Reading side-chain swaps in a minibinder for a bacterial tetraphosphatase

The surface this binder covers consists of a short strand, an exposed loop and a few neighboring residues near the N-terminus of a bacterial bis(5'-nucleosyl)-tetraphosphatase (asymmetrical). All structures and binding outcomes here are computer predictions, judged by how a model rates the interface, and none is measured.

Target sequence: MAQIYKIYMNESQLILADFLPKKLSIVQTIGLQEIDLEKLFQGSKGKHAKGINYLYIHPDAEKVFKSLVQNMTIIKAAGGLVRNGEGEFLFIYRLGKWDLPKGKVESDEKMRKAAVREVEEECGIKVDYLGDKLTTSYHMYVLRGKTVLKQTNWYNMGVNKSPDLIPQLEEDITDAKWIKKKKLGELEENTYPLIAHIIEKIK

Starting binder, 70 residues: MIIERENYVAAAYPAIDLDGNEYFRVLVVPREYATEEYIRVSNESVGILENYETEEEAERKAKEKIDELE

Predicted structure:
């Protein structure tokens, strides 16, 4: 099937694909001749508007992706897209933006366990159902002066009722809400590109 | 630019290098590699991802290559 890999960099992203979309007029999409991840990441800093989508086309996009990340330090994280008994979705407000609950995977902790733990800790709930992995995302950031790659596994989750939410203030989470499907578009005005992508898939 | 013929599809499209200089690329594939939404590439594609300095050159090359293959 078609290969596609995305690496997020602030408001920009690198898209590796084994296909050319026929409609390249998607706003701020630019083809790439060559890839230099560090140069792209440095160029993504300081922007206040929506970023640039860099498209690199190669018949073996997976090989290109593996080659690009093979020497990077990878930080593993896990999180969840939680649905309640009324079909609403759990979102948190952190550092001025809407986000999904997630956190770093601990030593010797499995990804699925870390996802549930982070959701339960950050939102003060008990998860009743752990479903399939929704997606894996990759984003670059600076950790202790070095550029690293965060790999986040996102899992579908459910709760049987609509439990009250208790945002974990110690993690800078100042709000948590159950959001109706029809209202998800309102969050796209103030969220991260990855989260906006997930919202578009479930609307 | 996309050109569809009986057996092949060709595209000429813009790209940039690491310094932000604009280039134009050409892709030619068998028709079965194209759908309504995208053109799939593979190592067995007849066309190659070659770079051209101008859109006119890329479009001309795309037409030349697809006409040779038909």
């Amino acid at each position: 099937m078609a290969q596609i890999y995305k690496i997020y960099m602030n408001e920009s992203q690198l898209i590796l694909a084994d296909f050319l979309p026929k409609k390249l007029s998607i706003v701020q999409t630019i083809g790439l001749q060559e890839i230099d991840l560090e140069k792209l990441f440095q160029g993504s800093k300081g922007k206040h508007a929506k970023g640039i989508n860099y498209l690199y086309i190669h018949p073996d996009a997976e090989k290109v992706f593996k080659s690009l990340v093979q020497n990077m330090t990878i930080i593993k994280a896990a999180g969840g897209l939680v649905r309640n008994g009324e079909g609403e979705f759990l979102f948190i407000y952190r550092l001025g933006k809407w986000d999904l609950p997630k956190g770093k995977v601990e030593s010797d902790e499995k990804m699925r366990k870390a996802a549930v733990r982070e959701v339960e800790e950050e939102c003060g709930i008990k998860v009743d159902y752990l479903g399939d992995k929704l997606t894996t995302s990759y984003h670059m950031y600076v950790l202790r002066g070095k550029t690293v790659l965060k790999q986040t596994n996102w899992y579908n989750m459910g709760v049987n009722k609509s439990p009250d939410l208790i945002p974990q203030l110690e993690e800078d989470i100042t709000d948590a809400k159950w959001i109706k499907k029809k209202k998800l578009g309102e969050l796209e005005e103030n969220t991260y590109p990855l989260i906006a992508h997930i919202i578009e898939k479930i609307k | 630019m996309i050109i569809e013929r009986e057996n092949y599809v060709a595209a000429a499209y813009p790209a940039i290098d690491l310094d932000g200089n604009e280039y134009f690329r050409v892709l030619v594939v068998p028709r079965e590699y194209a759908t309504e939404e995208y053109i799939r590439v593979s190592n067995e594609s007849v066309g190659i991802l070659e770079n051209y300095e101008t859109e006119e050159e890329a479009e001309r090359k795309a037409k030349e290559k697809i006409d040779e293959l038909e």

Binder residues 37, 39 and 41 form backbone hydrogen bonds with target Lys22, Leu20 and Asp18, while binder Ile16 pairs with target Gly31 and Gln33. Between these stretches, binder Tyr13 and Leu27 cover target Leu20. The starting design is the initial running best, and each design is built on and compared with the running best. Swaps always refer to the binder.

With Ile16Glu and Glu36Lys, predicted binding is much weaker. Ile16, on the second strand, lay against target Ile30 and Leu32, whereas loop residue Glu36 only grazed target Lys22. The model cannot place the variant reliably. A charge among those hydrocarbon side chains is a plausible cause.

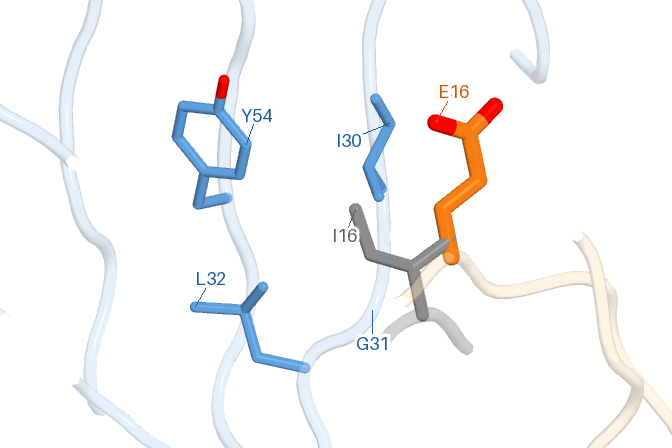
Ile16Glu near target Ile30, Gly31, Leu32 and Tyr54, with the old side chain gray, the new one orange and target residues blue. The close-ups each come from a single predicted structure, whose polar contacts are dashed; the description keeps to bonds found in a majority of the models.

Thr35Ala, Glu36Leu and Ile39Val together rank far lower. Thr35 made a backbone hydrogen bond to target Lys22, and Ile39, on the fourth strand, leaned on that lysine. The new contacts are uncertain, but valine's shorter reach may give the strand less support.

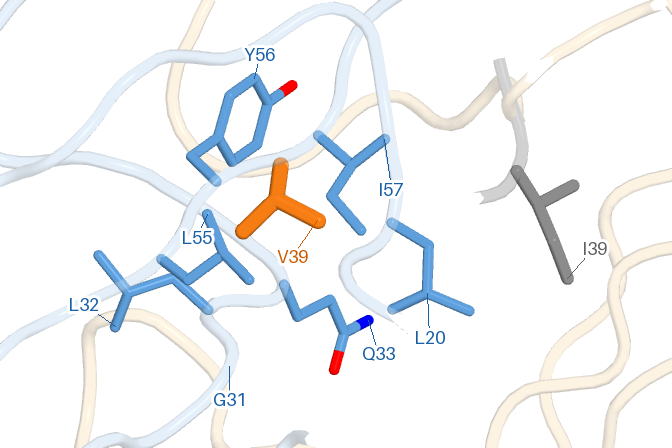
Ile39Val, laid onto the earlier pose, with target Leu20, Leu55, Tyr56 and Ile57.

The pair Asp19Lys and Glu36Lys ranks about level with the running best. Loop residue 19 gives up its salt bridge to target Lys39, Lys36 remains peripheral, and binder Ile16 loses touch with target Leu32. The bridge seems dispensable. Tolerance of Lys36 here also points to Ile16Glu as the earlier problem.

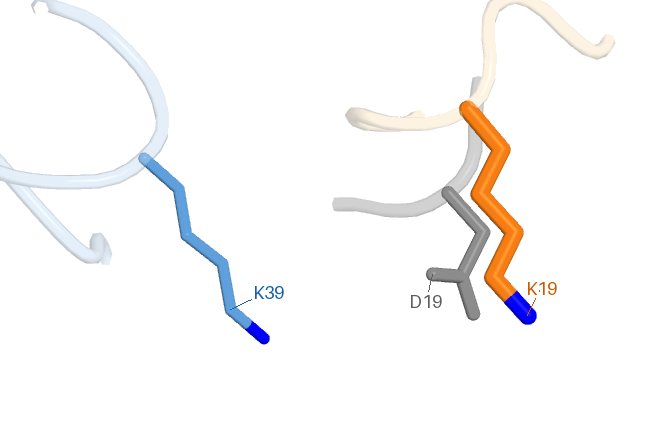
Asp19Lys beside target Lys39.

A design with Ala15Leu, Asp17Gly and Leu18Thr is expected to be a much weaker binder. Ala15 sat against target Gly31, Asp17 brushed Gln33, and Leu18 touched target residues 34 to 36 and Lys39. No dependable placement emerges. Glycine may loosen the strand's end, though any of the three could be responsible.

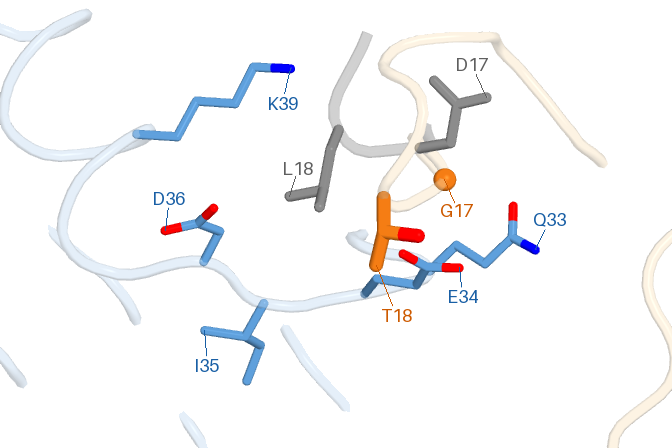
Leu18Thr and Asp17Gly, laid onto the earlier pose, with target Gln33, Glu34, Ile35, Asp36 and Lys39.

Tyr13Arg, Ala15Phe and Ala34Met come out far behind in the prediction, with the binding arrangement unresolved. Tyr13, on the second strand, covered target Leu20 and Ile57, a nonpolar patch that probably suits arginine poorly. Phe15 might also crowd target Gly31. Ala34 hardly reached the target.

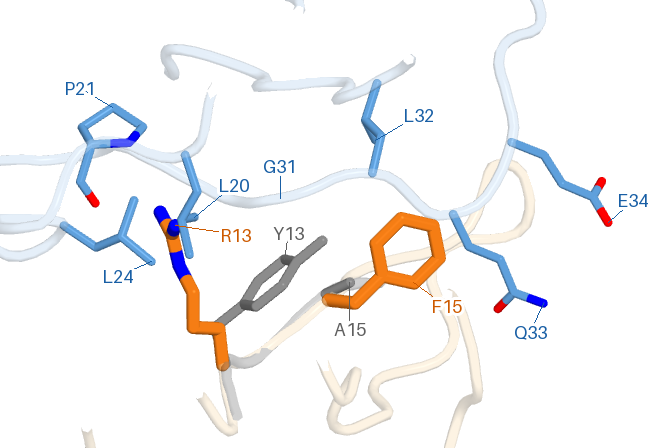
Ala15Phe and Tyr13Arg, laid onto the earlier pose, with target Leu20, Leu24, Gly31 and Leu32.

Swapping Ser42Ile and Asn43Pro leaves predicted binding essentially unchanged. Both loop positions skimmed target Pro59, and Pro43 now rests against it. An added contact at the rim need not improve a design.

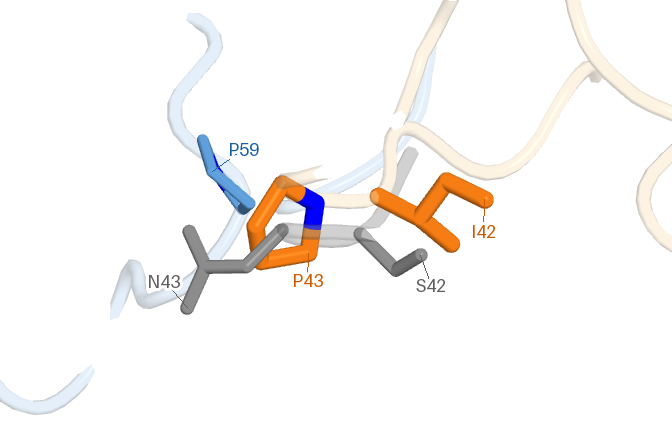
Asn43Pro and Ser42Ile beside target Pro59.

Arg40Lys with Val41His is far inferior by the score, and the model finds no convincing complex. Arg40 formed a salt bridge with target Asp18 and a hydrogen bond to the Met1 backbone, while Val41 touched target Asp18, Ile57 and Pro59. Lysine keeps the charge but lacks arginine's broad hydrogen-bonding group, and histidine is larger and more polar than valine. Either could matter.

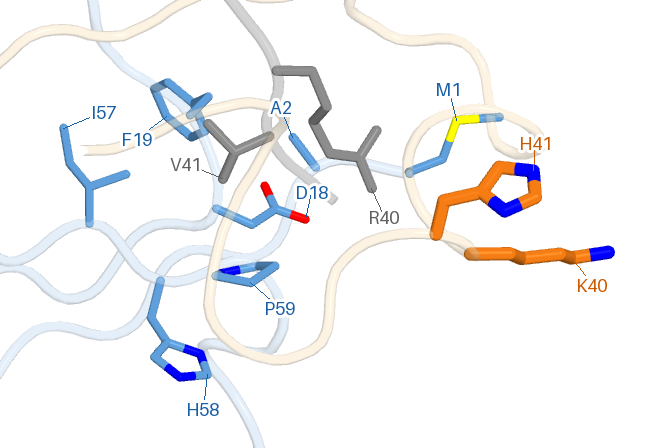
Arg40Lys and Val41His, laid onto the earlier pose, with target Met1, Asp18, Ile57 and Pro59.

Predicted binding falls sharply with Tyr38Phe and Arg40Thr, again without a trustworthy structure. Phenylalanine retains the ring that met target Phe19, but threonine cannot form a salt bridge with target Asp18. This makes the lost arginine the likelier cause.

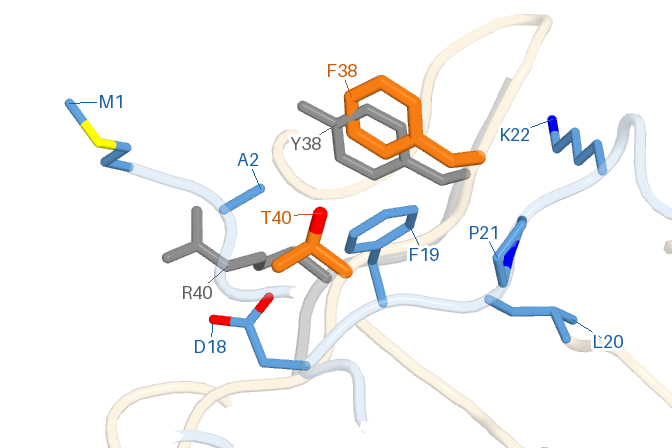
Arg40Thr and Tyr38Phe near target Met1, Asp18 and Phe19.

Asp17Thr plus Ile39Phe ranks much lower. Asp17 had little contact to lose, whereas Ile39 sat within the backbone pairing at target Leu20. A rigid ring may not fit there, although the variant's placement is too uncertain to show this.

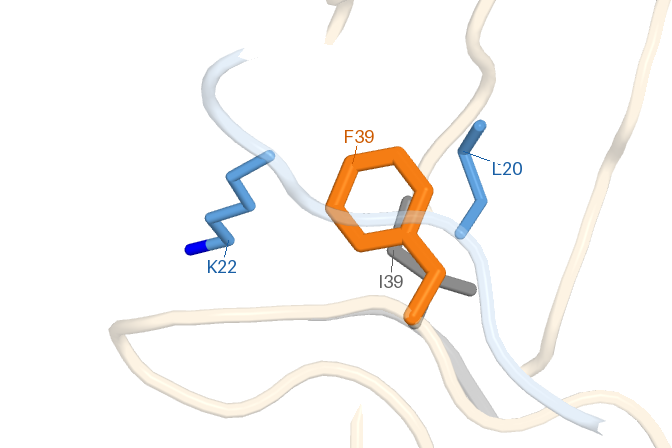
Ile39Phe beside target Leu20 and Lys22.

With Ala15Met and Gly47Val, the design is expected to be a much stronger binder, and both swaps carry forward in the new running best. Met15 reaches target Leu32 as well as Gly31, perhaps because its flexible nonpolar chain can follow the loop. Val47 makes no lasting target contact, but could steady the fifth strand, so the credit cannot be divided. Binder Asp17 and Tyr23 now engage target Gln33, and Val41 reaches Phe19. The salt bridge to target Lys39 disappears, as do the Tyr13 and Leu18 contacts with target Ile57 and Asp36.

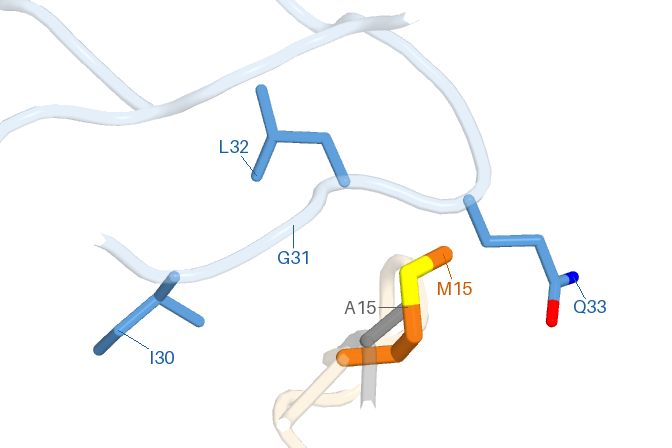
Ala15Met with target Ile30, Gly31, Leu32 and Gln33.

Asp19Leu and Ile39Thr come out behind in the prediction. Position 19 stays marginal. Thr39 keeps the backbone bond to target Leu20 but loses isoleucine's side-chain contacts with Leu20 and Lys22, suggesting that backbone pairing needs nonpolar support.

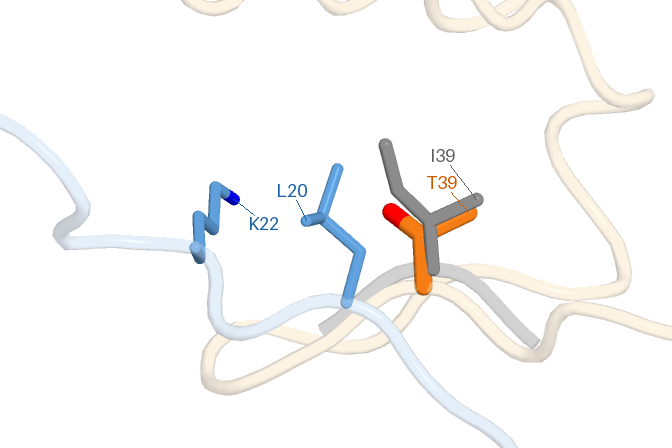
Ile39Thr beside target Leu20 and Lys22.

Combining Tyr13Val, Glu37Leu and Ile39Val makes predicted binding far weaker. Val13 still touches target Leu20 but no longer Leu24, and Val39 loses its side-chain contact with Leu20. Leu37 preserves the backbone bond to target Lys22, while binder Val41 loses its bond to Asp18 and its contact with Phe19. Two smaller side chains may leave this patch underfilled.

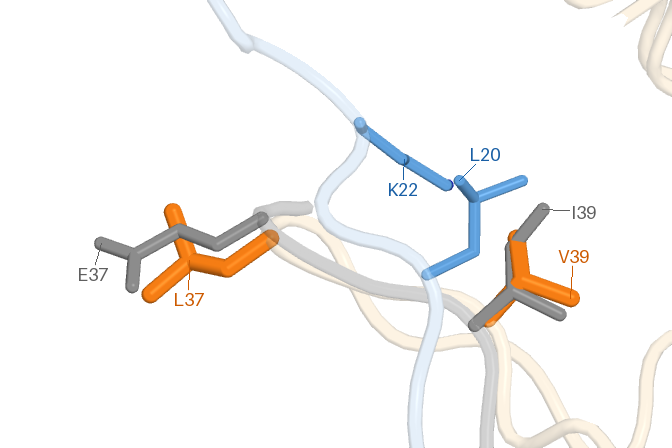
Ile39Val and Glu37Leu with target Leu20 and Lys22.

The design carrying Met15Ile and Ile16Ala ranks lower. Ala16 retains its backbone bonds but cannot reach target Ile30 and Leu32, which probably costs useful nonpolar contact. Ile15 adds a contact with target Gln33 as binder Asp17 loses one, and even the returning salt bridge to target Lys39 does not compensate.

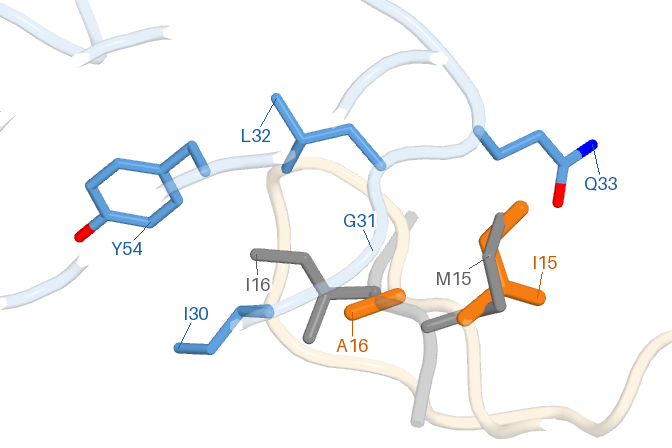
Ile16Ala and Met15Ile with target Ile30, Gly31, Leu32 and Gln33.

Tyr23Phe and Glu36Leu make no appreciable difference to the ranking. On the third strand, Phe23 trades a hydrogen bond to target Gln33 for simple contact, so the hydroxyl appears optional. Leu36 stays on the fringe. Binder Ile16 picks up target Tyr54, and Asp17 lets go of Gln33.

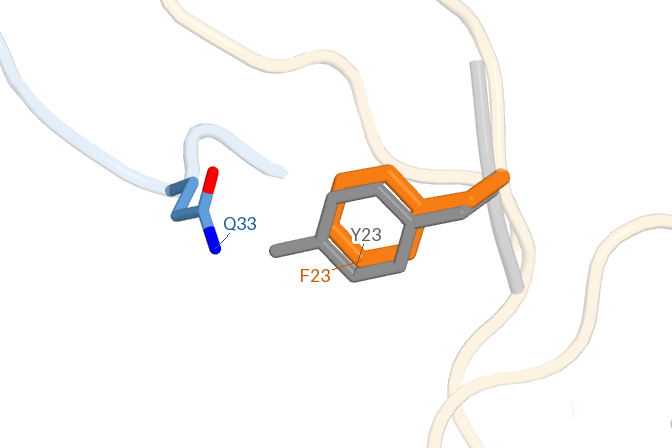
Tyr23Phe beside target Gln33.

Pro14Ser, Leu18Glu and Tyr38Leu come out ahead in the prediction, and all three enter the running best. Ser14 lacks proline's backbone bond to target Gly31 and just brushes Gln28 and Thr29. Glu18 touches target Leu32 in place of Glu34 and Lys39, while Leu38 keeps Phe19 but releases Ala2. Binder Tyr13 and Met15 gain target Thr29, and Ile2 gains Leu24. Met15 leaves Leu32, and Ile16 loses Ile30 and its bond to Gln33, now pairing with Thr29 and Gly31. The second strand seems to have shifted along the target loop, perhaps helped by removing a rigid proline, though no swap is tested alone.

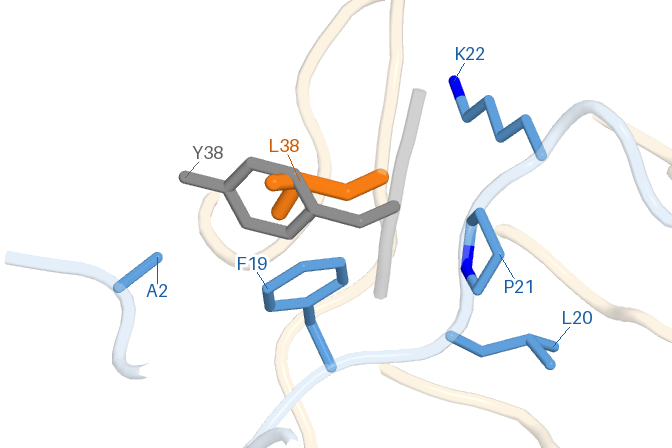
Tyr38Leu with target Ala2, Phe19 and Leu20.

Met1Phe, Leu38Met and Ser42Tyr are markedly inferior by the score. Leu38 lay against target Phe19, while Met1 and Ser42 only approached target Leu24 and Pro59. With no reliable structure for the variant, the contacts do not explain the drop.

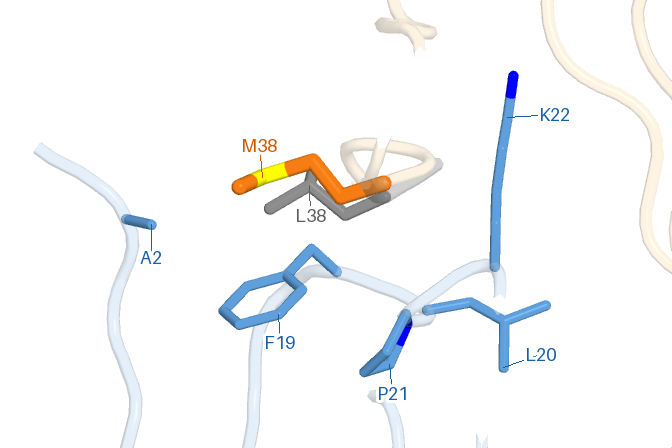
Leu38Met with target Ala2, Phe19 and Leu20.

For Tyr23Arg with Ile39Leu, predicted binding is far weaker and the placement is uncertain. Tyr23 was scarcely touching target Gly31, but Ile39 contacted both Leu20 and Lys22. Leucine has the same size with different branching, so shape may matter here, although Arg23 could instead disturb the binder's sheet.

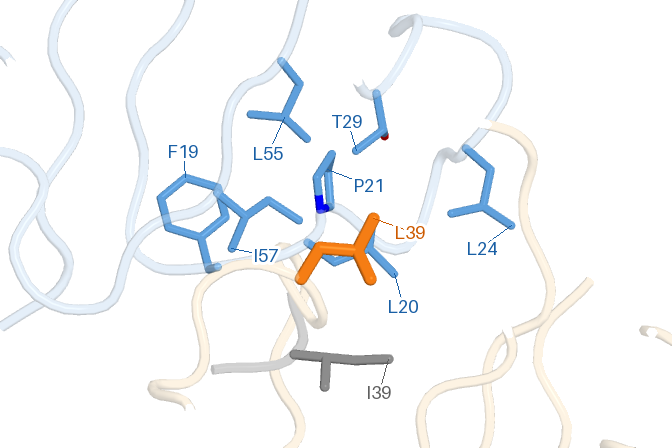
Ile39Leu, laid onto the earlier pose, with target Phe19, Leu20, Leu24 and Ile57.

The best design overall carries Pro14Ser, Ala15Met, Leu18Glu, Tyr38Leu and Gly47Val. It ranks far above the start, and its interface is predicted with confidence.

Final sequence: MIIERENYVAAAYSMIDEDGNEYFRVLVVPREYATEELIRVSNESVVILENYETEEEAERKAKEKIDELE

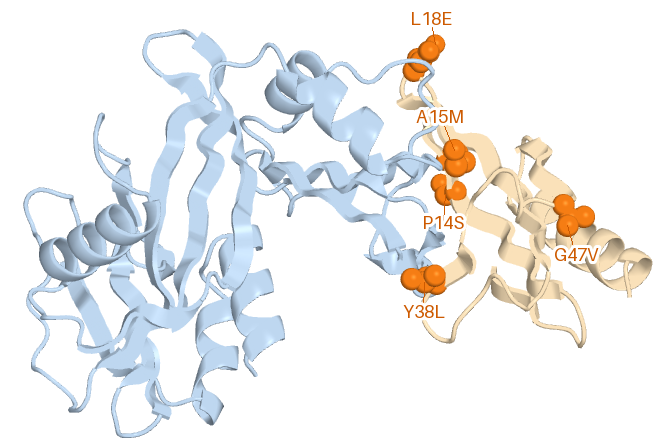
The whole final complex, with the target pale blue, the binder pale orange and side chains that differ from the start as orange spheres.

The predictions favor backbone pairing from binder residues 37, 39 and 41 to target Lys22, Leu20 and Asp18, supported by nonpolar side chains. Binder Tyr13, Leu27 and Ile39 cover target Leu20, Leu38 meets Phe19, and Val41 touches Phe19 and Ile57. Every design replacing Ile39 ranks lower, though each carries other swaps too. Along the target loop, the favored combination is a flexible Met15 and a bulky nonpolar Ile16, accompanied by Ser14 and Glu18, with Val47 away from the interface. Binder Arg40 and Glu4 supply complementary charges for target Asp18 and Lys22.

The predictions argue against shrinking or charging binder positions 13 and 16, changing the size or shape of Ile39, or giving up Arg40. Binder positions 19, 36 and 43 look more forgiving, and a salt bridge to target Lys39 appears unnecessary.